Biochemist: The target is a bacterial toxin of the PemK/MazF family, from a type II toxin-antitoxin system: MRRIVRGEVWIVDLGYQGKIRPCVVISQEPEDIDRDLRTVAPFTTQPRRSRFEVPLDVPALSREKSVVDAQNLMTTTSSKFLRKVGRLSGVQLDEVCAAARAWLEL

The starting binder is a nanobody: ELQLVESGGGLVQAGGSLTVSCAASGFVPNILFMHWSRQAPGKERELVATIYSDGGTHYADTVKGRFTISRDNAKNTLYLQMNSLKPEDTAMYYCARDAGGGGGDDYWGQGTQVTVSG

Computed backbone of the complex, before any changes:
């Protein structure tokens, strides 16, 4: 079973329109009794300066224009994860998760 | 401005082979991936094969072992070699590449038709 770890950045098949996107994993790893699911937040190139968007510097993606859309959370199976391309720092991951928590009022 | 132009589609009998090509012109940035996707009549476009900047590849289960994605960086051209073709492979085949910054819509070509008869 492939490991897909919280804070990693993966290219994910969104399951429609042939769209694939870089996404950051924000959920924990499931154990054997859990469902084979991960929740991710996608990067966007169409930012709108929402308070739920998080600008990040992720060298594997771009030096200038990596913005995570923490409002657009998606949950999918490990088979949709195509390739690991990086990992956020602890601080970067905290920022993404804070934005997601704020969006969800948790 | 990046332009992607697919070619090499056509009519082929089941069991046959065909190679489609995608010529990229214009701006040539650092990219994470290029891919082929296809759309059959009445269906959503689906991912077929992806090639990454380091040469790694990924294939949809429906084409694994039959299709090969490759590229020629000197010619700025992406290829899809399709073997053991089935009528179910009939579709418009699109070349695409990432948006050059990790998110947003990919750049897409106009497509090339592959029709598998028999």
């Amino acid at each position: 079973m492939r490991r897909i770890v919280r804070g990693e950045v993966w290219i994910v098949d969104l399951g429609y329109q042939g769209k694939i996107r870089p996404c950051v994993v924000i959920s924990q790893e499931p154990e054997d009794i859990d469902r084979d699911l991960r929740t991710v937040a996608p990067f966007t190139t169409q930012p709108r300066r929402s308070r739920f968007e998080v600008p990040l510097d992720v060298p594997a993606l771009s030096r200038e224009k990596s913005v995570v859309d923490a409002q657009n959370l998606m949950t999918t199976t490990s088979s949709k994860f195509l390739r690991k391309v990086g990992r956020l720092s602890g601080v970067q991951l905290d920022e993404v998760c804070a934005a997601a928590r704020a969006w969800l009022e948790l | 401005e990046l332009q992607l132009v697919e070619s090499g589609g056509g009519l082929v009998q089941a069991g046959g082979s065909l190679t489609v090509s995608c010529a990229a012109s214009g701006f040539v940035p650092n990219i994470l991936f290029m891919h082929w996707s296809r759309q059959a009549p009445g269906k959503e476009r689906e991912l077929v094969a992806t090639i990454y900047s380091d040469g790694g590849t990924h294939y949809a289960d429906t084409v694994k072992g039959r299709f090969t994605i490759s590229r020629d960086n000197a010619k700025n051209t992406l290829y899809l070699q399709m073997n053991s073709l089935k009528p179910e492979d009939t579709a418009m085949y699109y070349c695409a590449r990432d948006a050059g910054g990790g998110g947003g819509d990919d750049y897409w070509g106009q497509g090339t038709q592959v029709t598998v008869s028999g």

Where do they meet?

Structural biologist: With each chain numbered sequentially, the nanobody's Leu32, Phe33, His35, Leu47, Tyr52 and His58 cover a hydrophobic surface formed by the toxin's Ile11, Ile20, Leu61 and Leu82. Binder Asp54 pairs with target Arg83, while the CDR3 loop lies along target Arg21 and Thr45. All structures and binding changes here are computed predictions, not laboratory measurements.

Biochemist: What does D98Y in CDR3 do?

Structural biologist: It ranks far better and becomes the working design. The aspartate has no stable partner, whereas the tyrosine lies against target Arg21 and Pro22, whose flat guanidinium and nonpolar ring probably suit an aromatic neighbour. Binder Asn30 also gains a hydrogen bond to the backbone of target Leu61, and binder Leu47 reaches target Leu82.

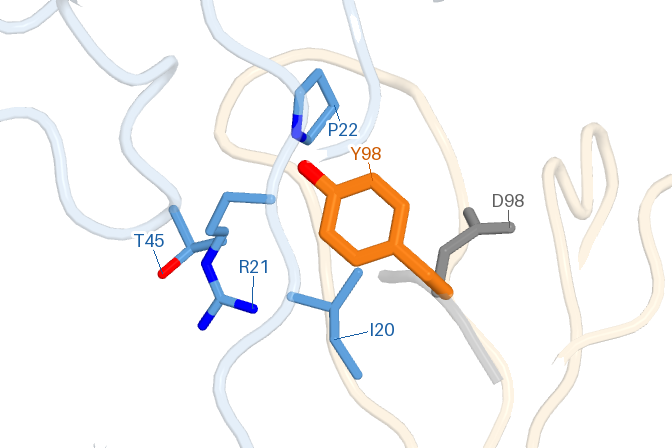
D98Y beside target Ile20, Arg21, Pro22 and Thr45, with the old side chain gray, the new one orange and target residues blue. These views use one predicted model apiece and draw its polar contacts as dashes; the text follows the consensus of the predictions, so the two can differ.

Biochemist: And T50G, in CDR2?

Structural biologist: That ranks worse, so Thr50 stays. The threonine only grazes target Leu82, but with glycine that touch disappears, as does the contact between binder Phe33 and target Ile11. Thr50 may help support neighbouring side chains.

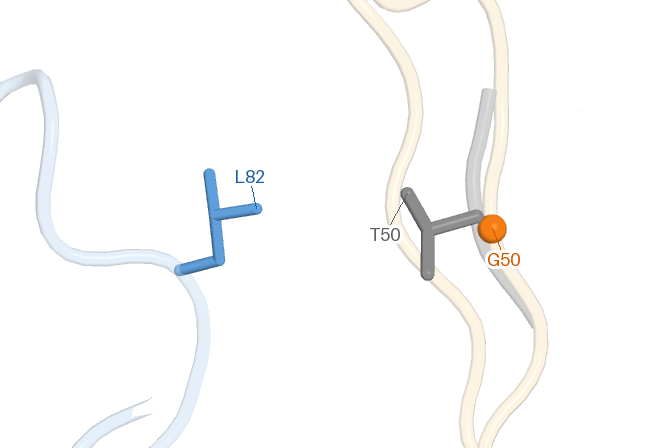
T50G near target Leu82.

Biochemist: How does N30I fare in CDR1?

Structural biologist: Far worse, and Asn30 is kept. Isoleucine rests against target Arg63, but its side chain cannot replace the hydrogen bond to the Leu61 backbone. Binder Leu47 also leaves target Leu82. The amide seems to provide an anchor that nonpolar contact cannot.

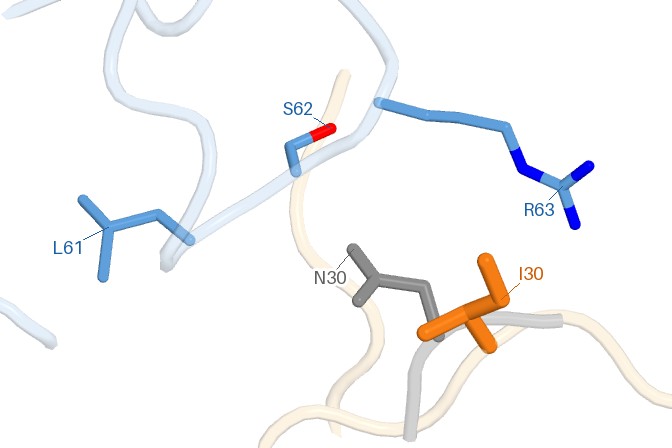
N30I with target Leu61, Ser62 and Arg63.

Biochemist: What about D106W in CDR3?

Structural biologist: This variant ranks far worse and is dropped. Asp106 forms a salt bridge with target Arg21, which a neutral tryptophan cannot make. That loss is a plausible cause, but the new pose is too uncertain to say where the ring goes.

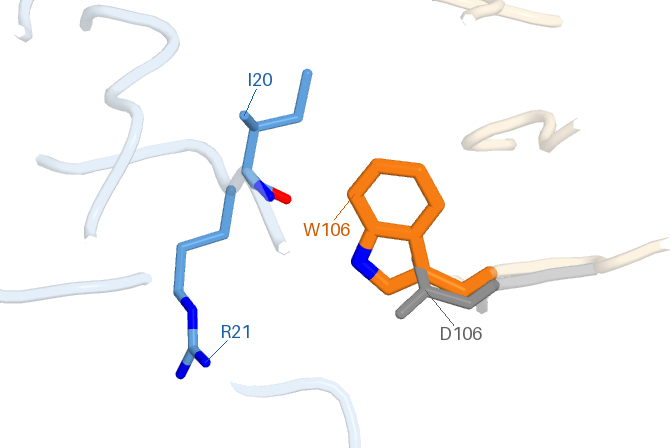
D106W with target Ile20 and Arg21.

Biochemist: And G104K, in the same loop?

Structural biologist: The ranking hardly moves, so glycine remains. Glycine brushes target Thr44 and Thr45, and lysine brushes Thr45 and Gln46. Binder Gly103 trades a backbone hydrogen bond with target Thr45 for one to Gln46, and binder Asp105 gains a salt bridge with target Arg21. These shifts may balance out.

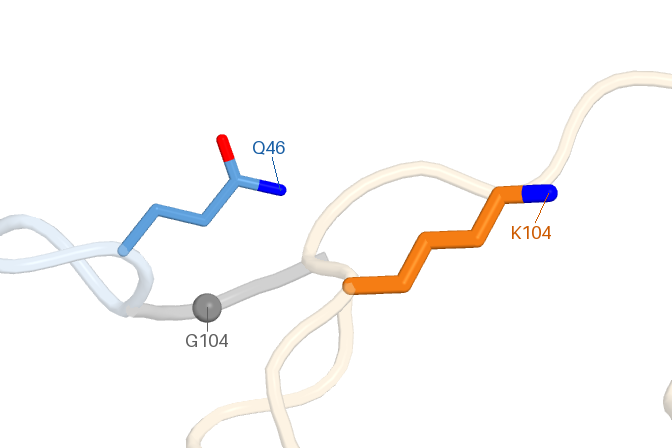
G104K near target Gln46, with the old binder laid onto the new pose.

Biochemist: What happens with H58K in CDR2 and G102R in CDR3 together?

Structural biologist: They rank about level with the working design, and the pair is not adopted. Lys58 keeps the histidine's contact with target Leu82 but brings a positive charge near target Arg2. Arg102 only skims target Glu64 and Lys65, without the glycine's backbone hydrogen bond to Lys65. This variant alone cannot separate their effects.

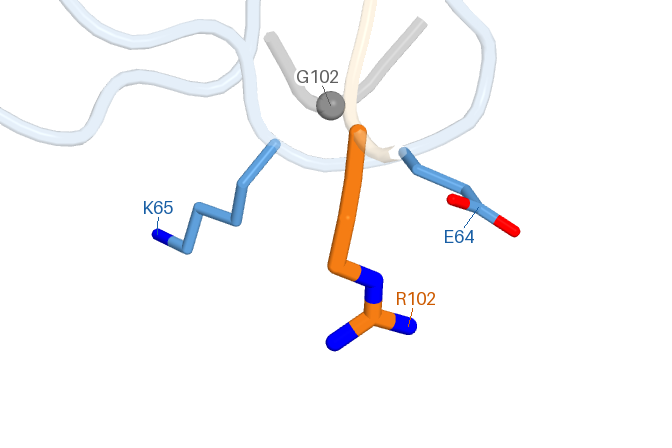
G102R beside target Glu64 and Lys65.

Biochemist: How about H35L in CDR1?

Structural biologist: It ranks worse, so His35 stays. Both side chains sit against target Ile20, and the contacts do not explain the difference.

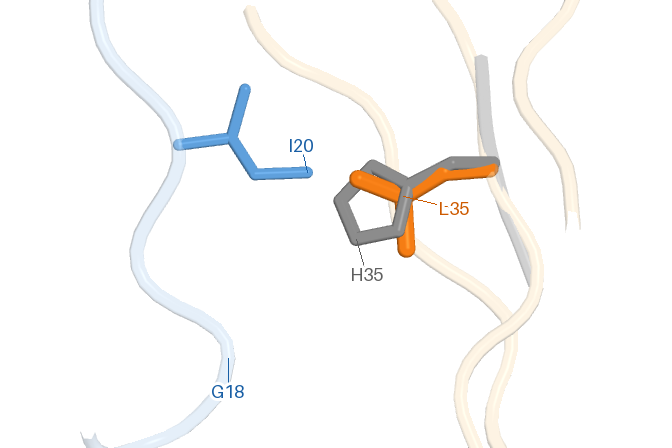
H35L near target Gly18 and Ile20.

Biochemist: And G102R by itself?

Structural biologist: Alone it ranks better, and it joins the working design. Here arginine preserves the backbone hydrogen bond with target Lys65 and adds contact with Pro47, while the backbone of binder Gly104 bonds to target Thr45. This suggests that H58K cancels the benefit in the pair, perhaps through repulsion from target Arg2.

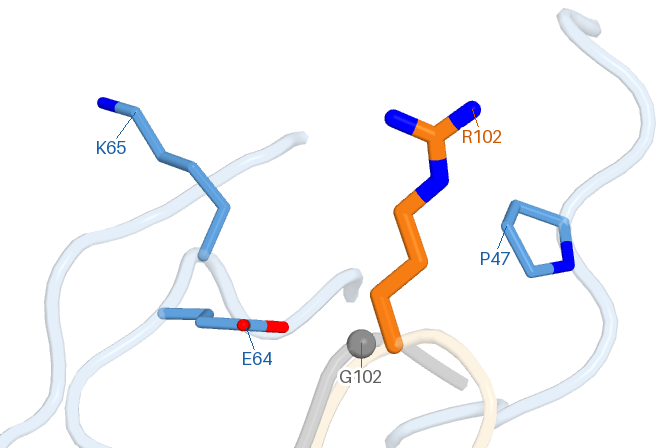
G102R with target Pro47, Glu64 and Lys65.

Biochemist: What does reversing a CDR3 charge with D105K do?

Structural biologist: The variant ranks far better and is carried forward. In the preceding design Asp105 only grazes target Thr45 and Gln46, and lysine merely grazes Thr45, so direct contact explains little. Nearby, binder Gly104 swaps its bond to target Thr45 for a backbone-to-backbone bond with Thr44, and binder Arg102 eases off target Pro47. The loop may settle more favorably without the aspartate.

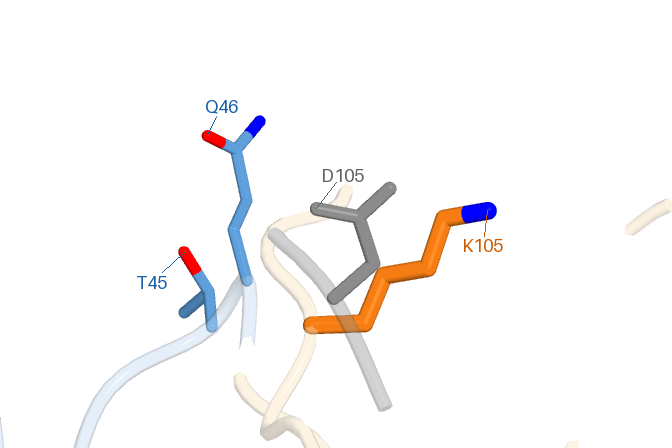
D105K near target Thr45 and Gln46.

Biochemist: What about Y52F in CDR2 combined with R102Y?

Structural biologist: Together they rank better, and both enter the working design. Phe52 retains the tyrosine's contacts with target Ile11 and Arg83 and adds Leu82. Where Arg102 makes only glancing contacts, Tyr102 rests on target Pro47 and Val67 and makes a backbone hydrogen bond to Glu64. Both plausibly improve nonpolar packing, but neither can be credited alone.

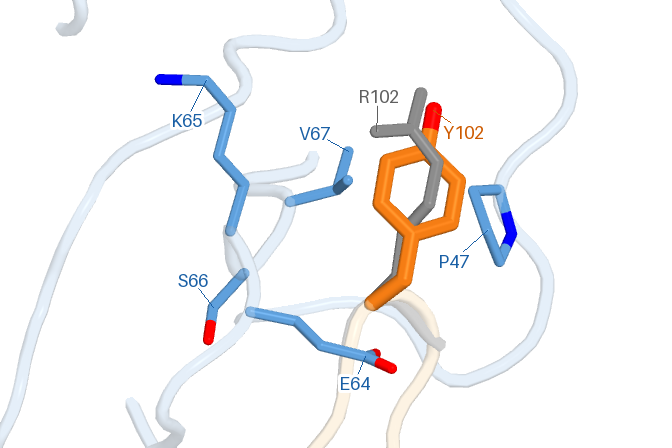
R102Y among target Pro47, Glu64, Lys65, Ser66 and Val67.

Biochemist: How does H58P compare?

Structural biologist: It ranks about the same, and His58 is retained. Proline touches target Leu82 as histidine does, so that contact apparently needs no imidazole.

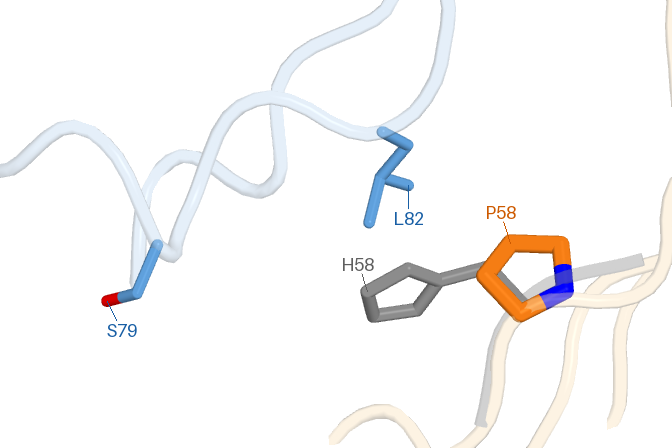
H58P beside target Ser79 and Leu82.

Biochemist: And G56K, also in CDR2?

Structural biologist: There is no real change in rank, so Gly56 stays. Lysine lies along target Arg83, which glycine scarcely reaches, but the binder's framework Trp108 loses contact with target Gly18. The added contact brings no net advantage.

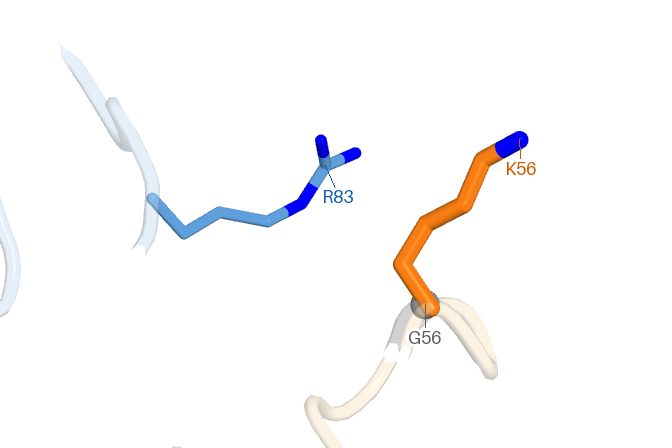
G56K next to target Arg83.

Biochemist: What comes of replacing two CDR3 glycines, with G100M and G104V?

Structural biologist: That ranks far worse, and both glycines remain. Gly100 only brushes target Leu61 and Ser62; methionine presses against both, plus Pro22 and Phe43, and its backbone bonds to Ser62. Val104 keeps the backbone bond with target Thr44 and adds packing from Pro22 and Phe43 to Thr45. However, binder Asn30 and Leu32 lose their hold on target Leu61, and binder Leu47 loses target Leu82. The new bulk may displace established contacts, though I cannot blame either substitution individually.

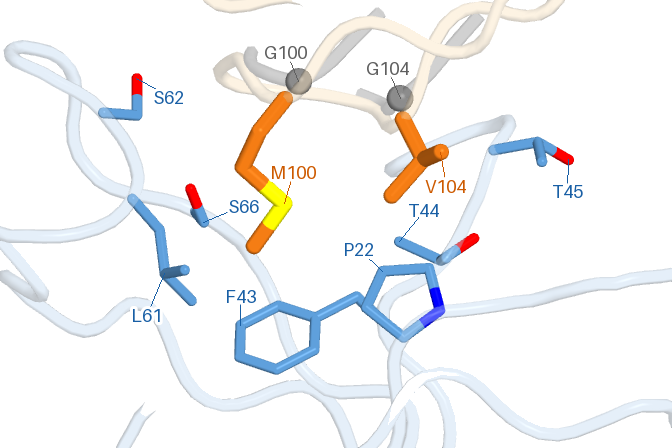
G100M and G104V with target Pro22, Phe43, Thr44, Thr45, Leu61, Ser62 and Ser66.

Biochemist: What does K105V show?

Structural biologist: It ranks about equally, so Lys105 stays. Either residue only skims target Thr45, although with valine, binder Tyr102 gains a backbone bond with target Val67. Since a neutral residue serves as well, the gain from D105K probably reflects removing aspartate more than adding positive charge.

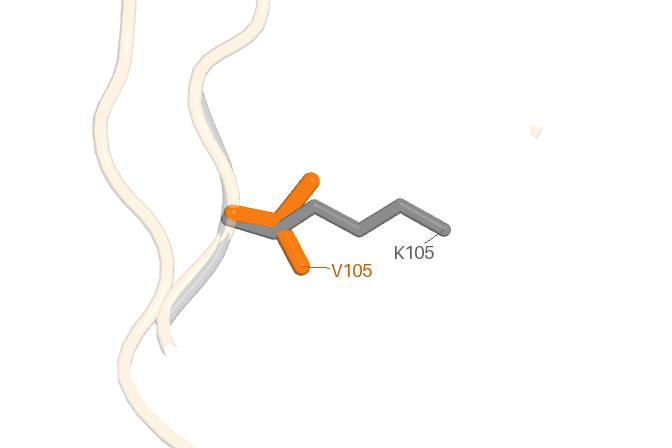
K105V, with no target residue close enough to be drawn.

Biochemist: And L32W in CDR1?

Structural biologist: Tryptophan ranks far worse, leaving Leu32 in place. It keeps the leucine's contact with target Leu61, bonds to that residue's backbone and reaches Pro22. Binder Arg45 also gains a backbone bond with target Gly18. These gains do not explain the drop; the large ring may simply be hard to accommodate.

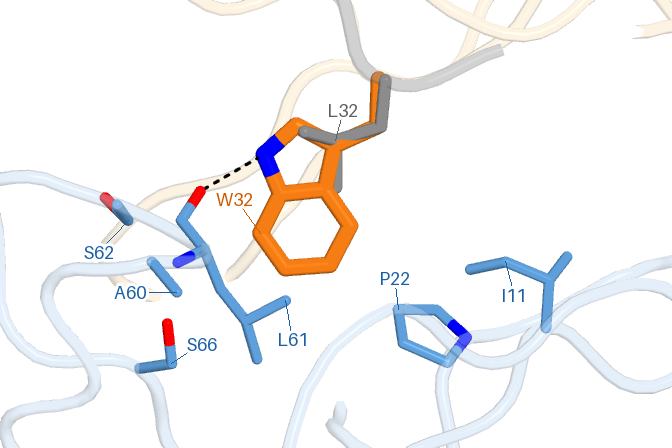
L32W among target Ile11, Pro22, Ala60, Leu61, Ser62 and Ser66.

Biochemist: How does G104N do?

Structural biologist: It ranks worse and is not kept. The glycine's backbone bond with target Thr44 gives way to light touches on the target loops around Thr44 and Ser62, although binder Tyr98 gains contact with target Thr45. Losing that bond may be the cost. The tolerated G104K belongs to an earlier design that lacks the bond anyway.

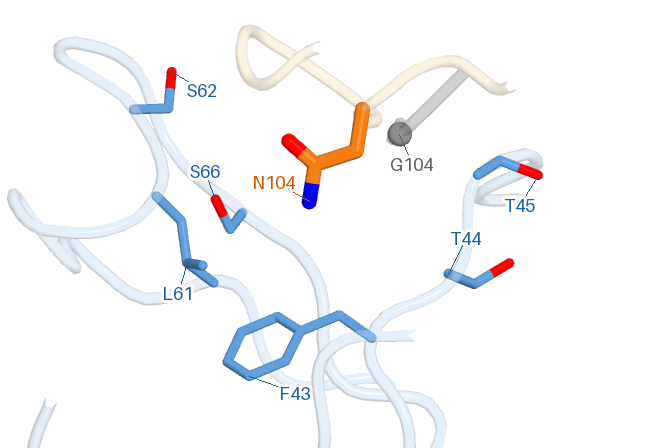
G104N with target Phe43, Thr44, Thr45, Leu61, Ser62 and Ser66.

Biochemist: Which design is best overall?

Structural biologist: The one carrying Y52F, D98Y, G102Y and D105K relative to the start: ELQLVESGGGLVQAGGSLTVSCAASGFVPNILFMHWSRQAPGKERELVATIFSDGGTHYADTVKGRFTISRDNAKNTLYLQMNSLKPEDTAMYYCARYAGGYGGKDYWGQGTQVTVSG

It ranks far better than the starting nanobody, and its interface is predicted with confidence.

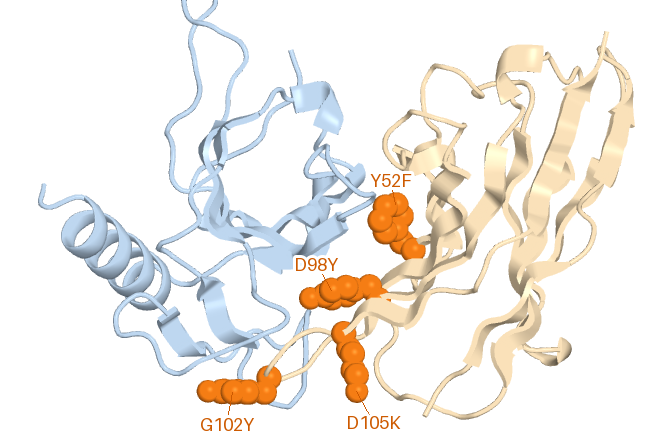
The whole final complex, with the target pale blue, the binder pale orange and side chains that differ from the start as orange spheres.

Biochemist: So what does this target want from a binder?

Structural biologist: The predictions favor aromatic packing held by a few polar anchors. On the binder, that means Tyr98 against target Arg21 and Pro22 and, judged as a pair, Phe52 against target Ile11, Leu82 and Arg83 with Tyr102 against target Pro47 and Val67. Binder Leu32, Phe33, His35 and Leu47 cover the hydrophobic surface, perhaps supported by Thr50. The anchors run from binder Asn30 to the target's Leu61 backbone, Gly104 to its Thr44 backbone and Asp106 to its Arg21. Binder Asp54 also pairs with target Arg83, though no variant tests it.

Binder positions 56 and 58 tolerate some change, and 105 does better with lysine or valine than with aspartate. The predictions disfavor tryptophan at 32 or 106, isoleucine at 30, leucine at 35, glycine at 50, asparagine at 104, added bulk at 100 and 104 together, and possibly positive charge at 58. Above all, they favor preserving the anchors over simply adding contacts.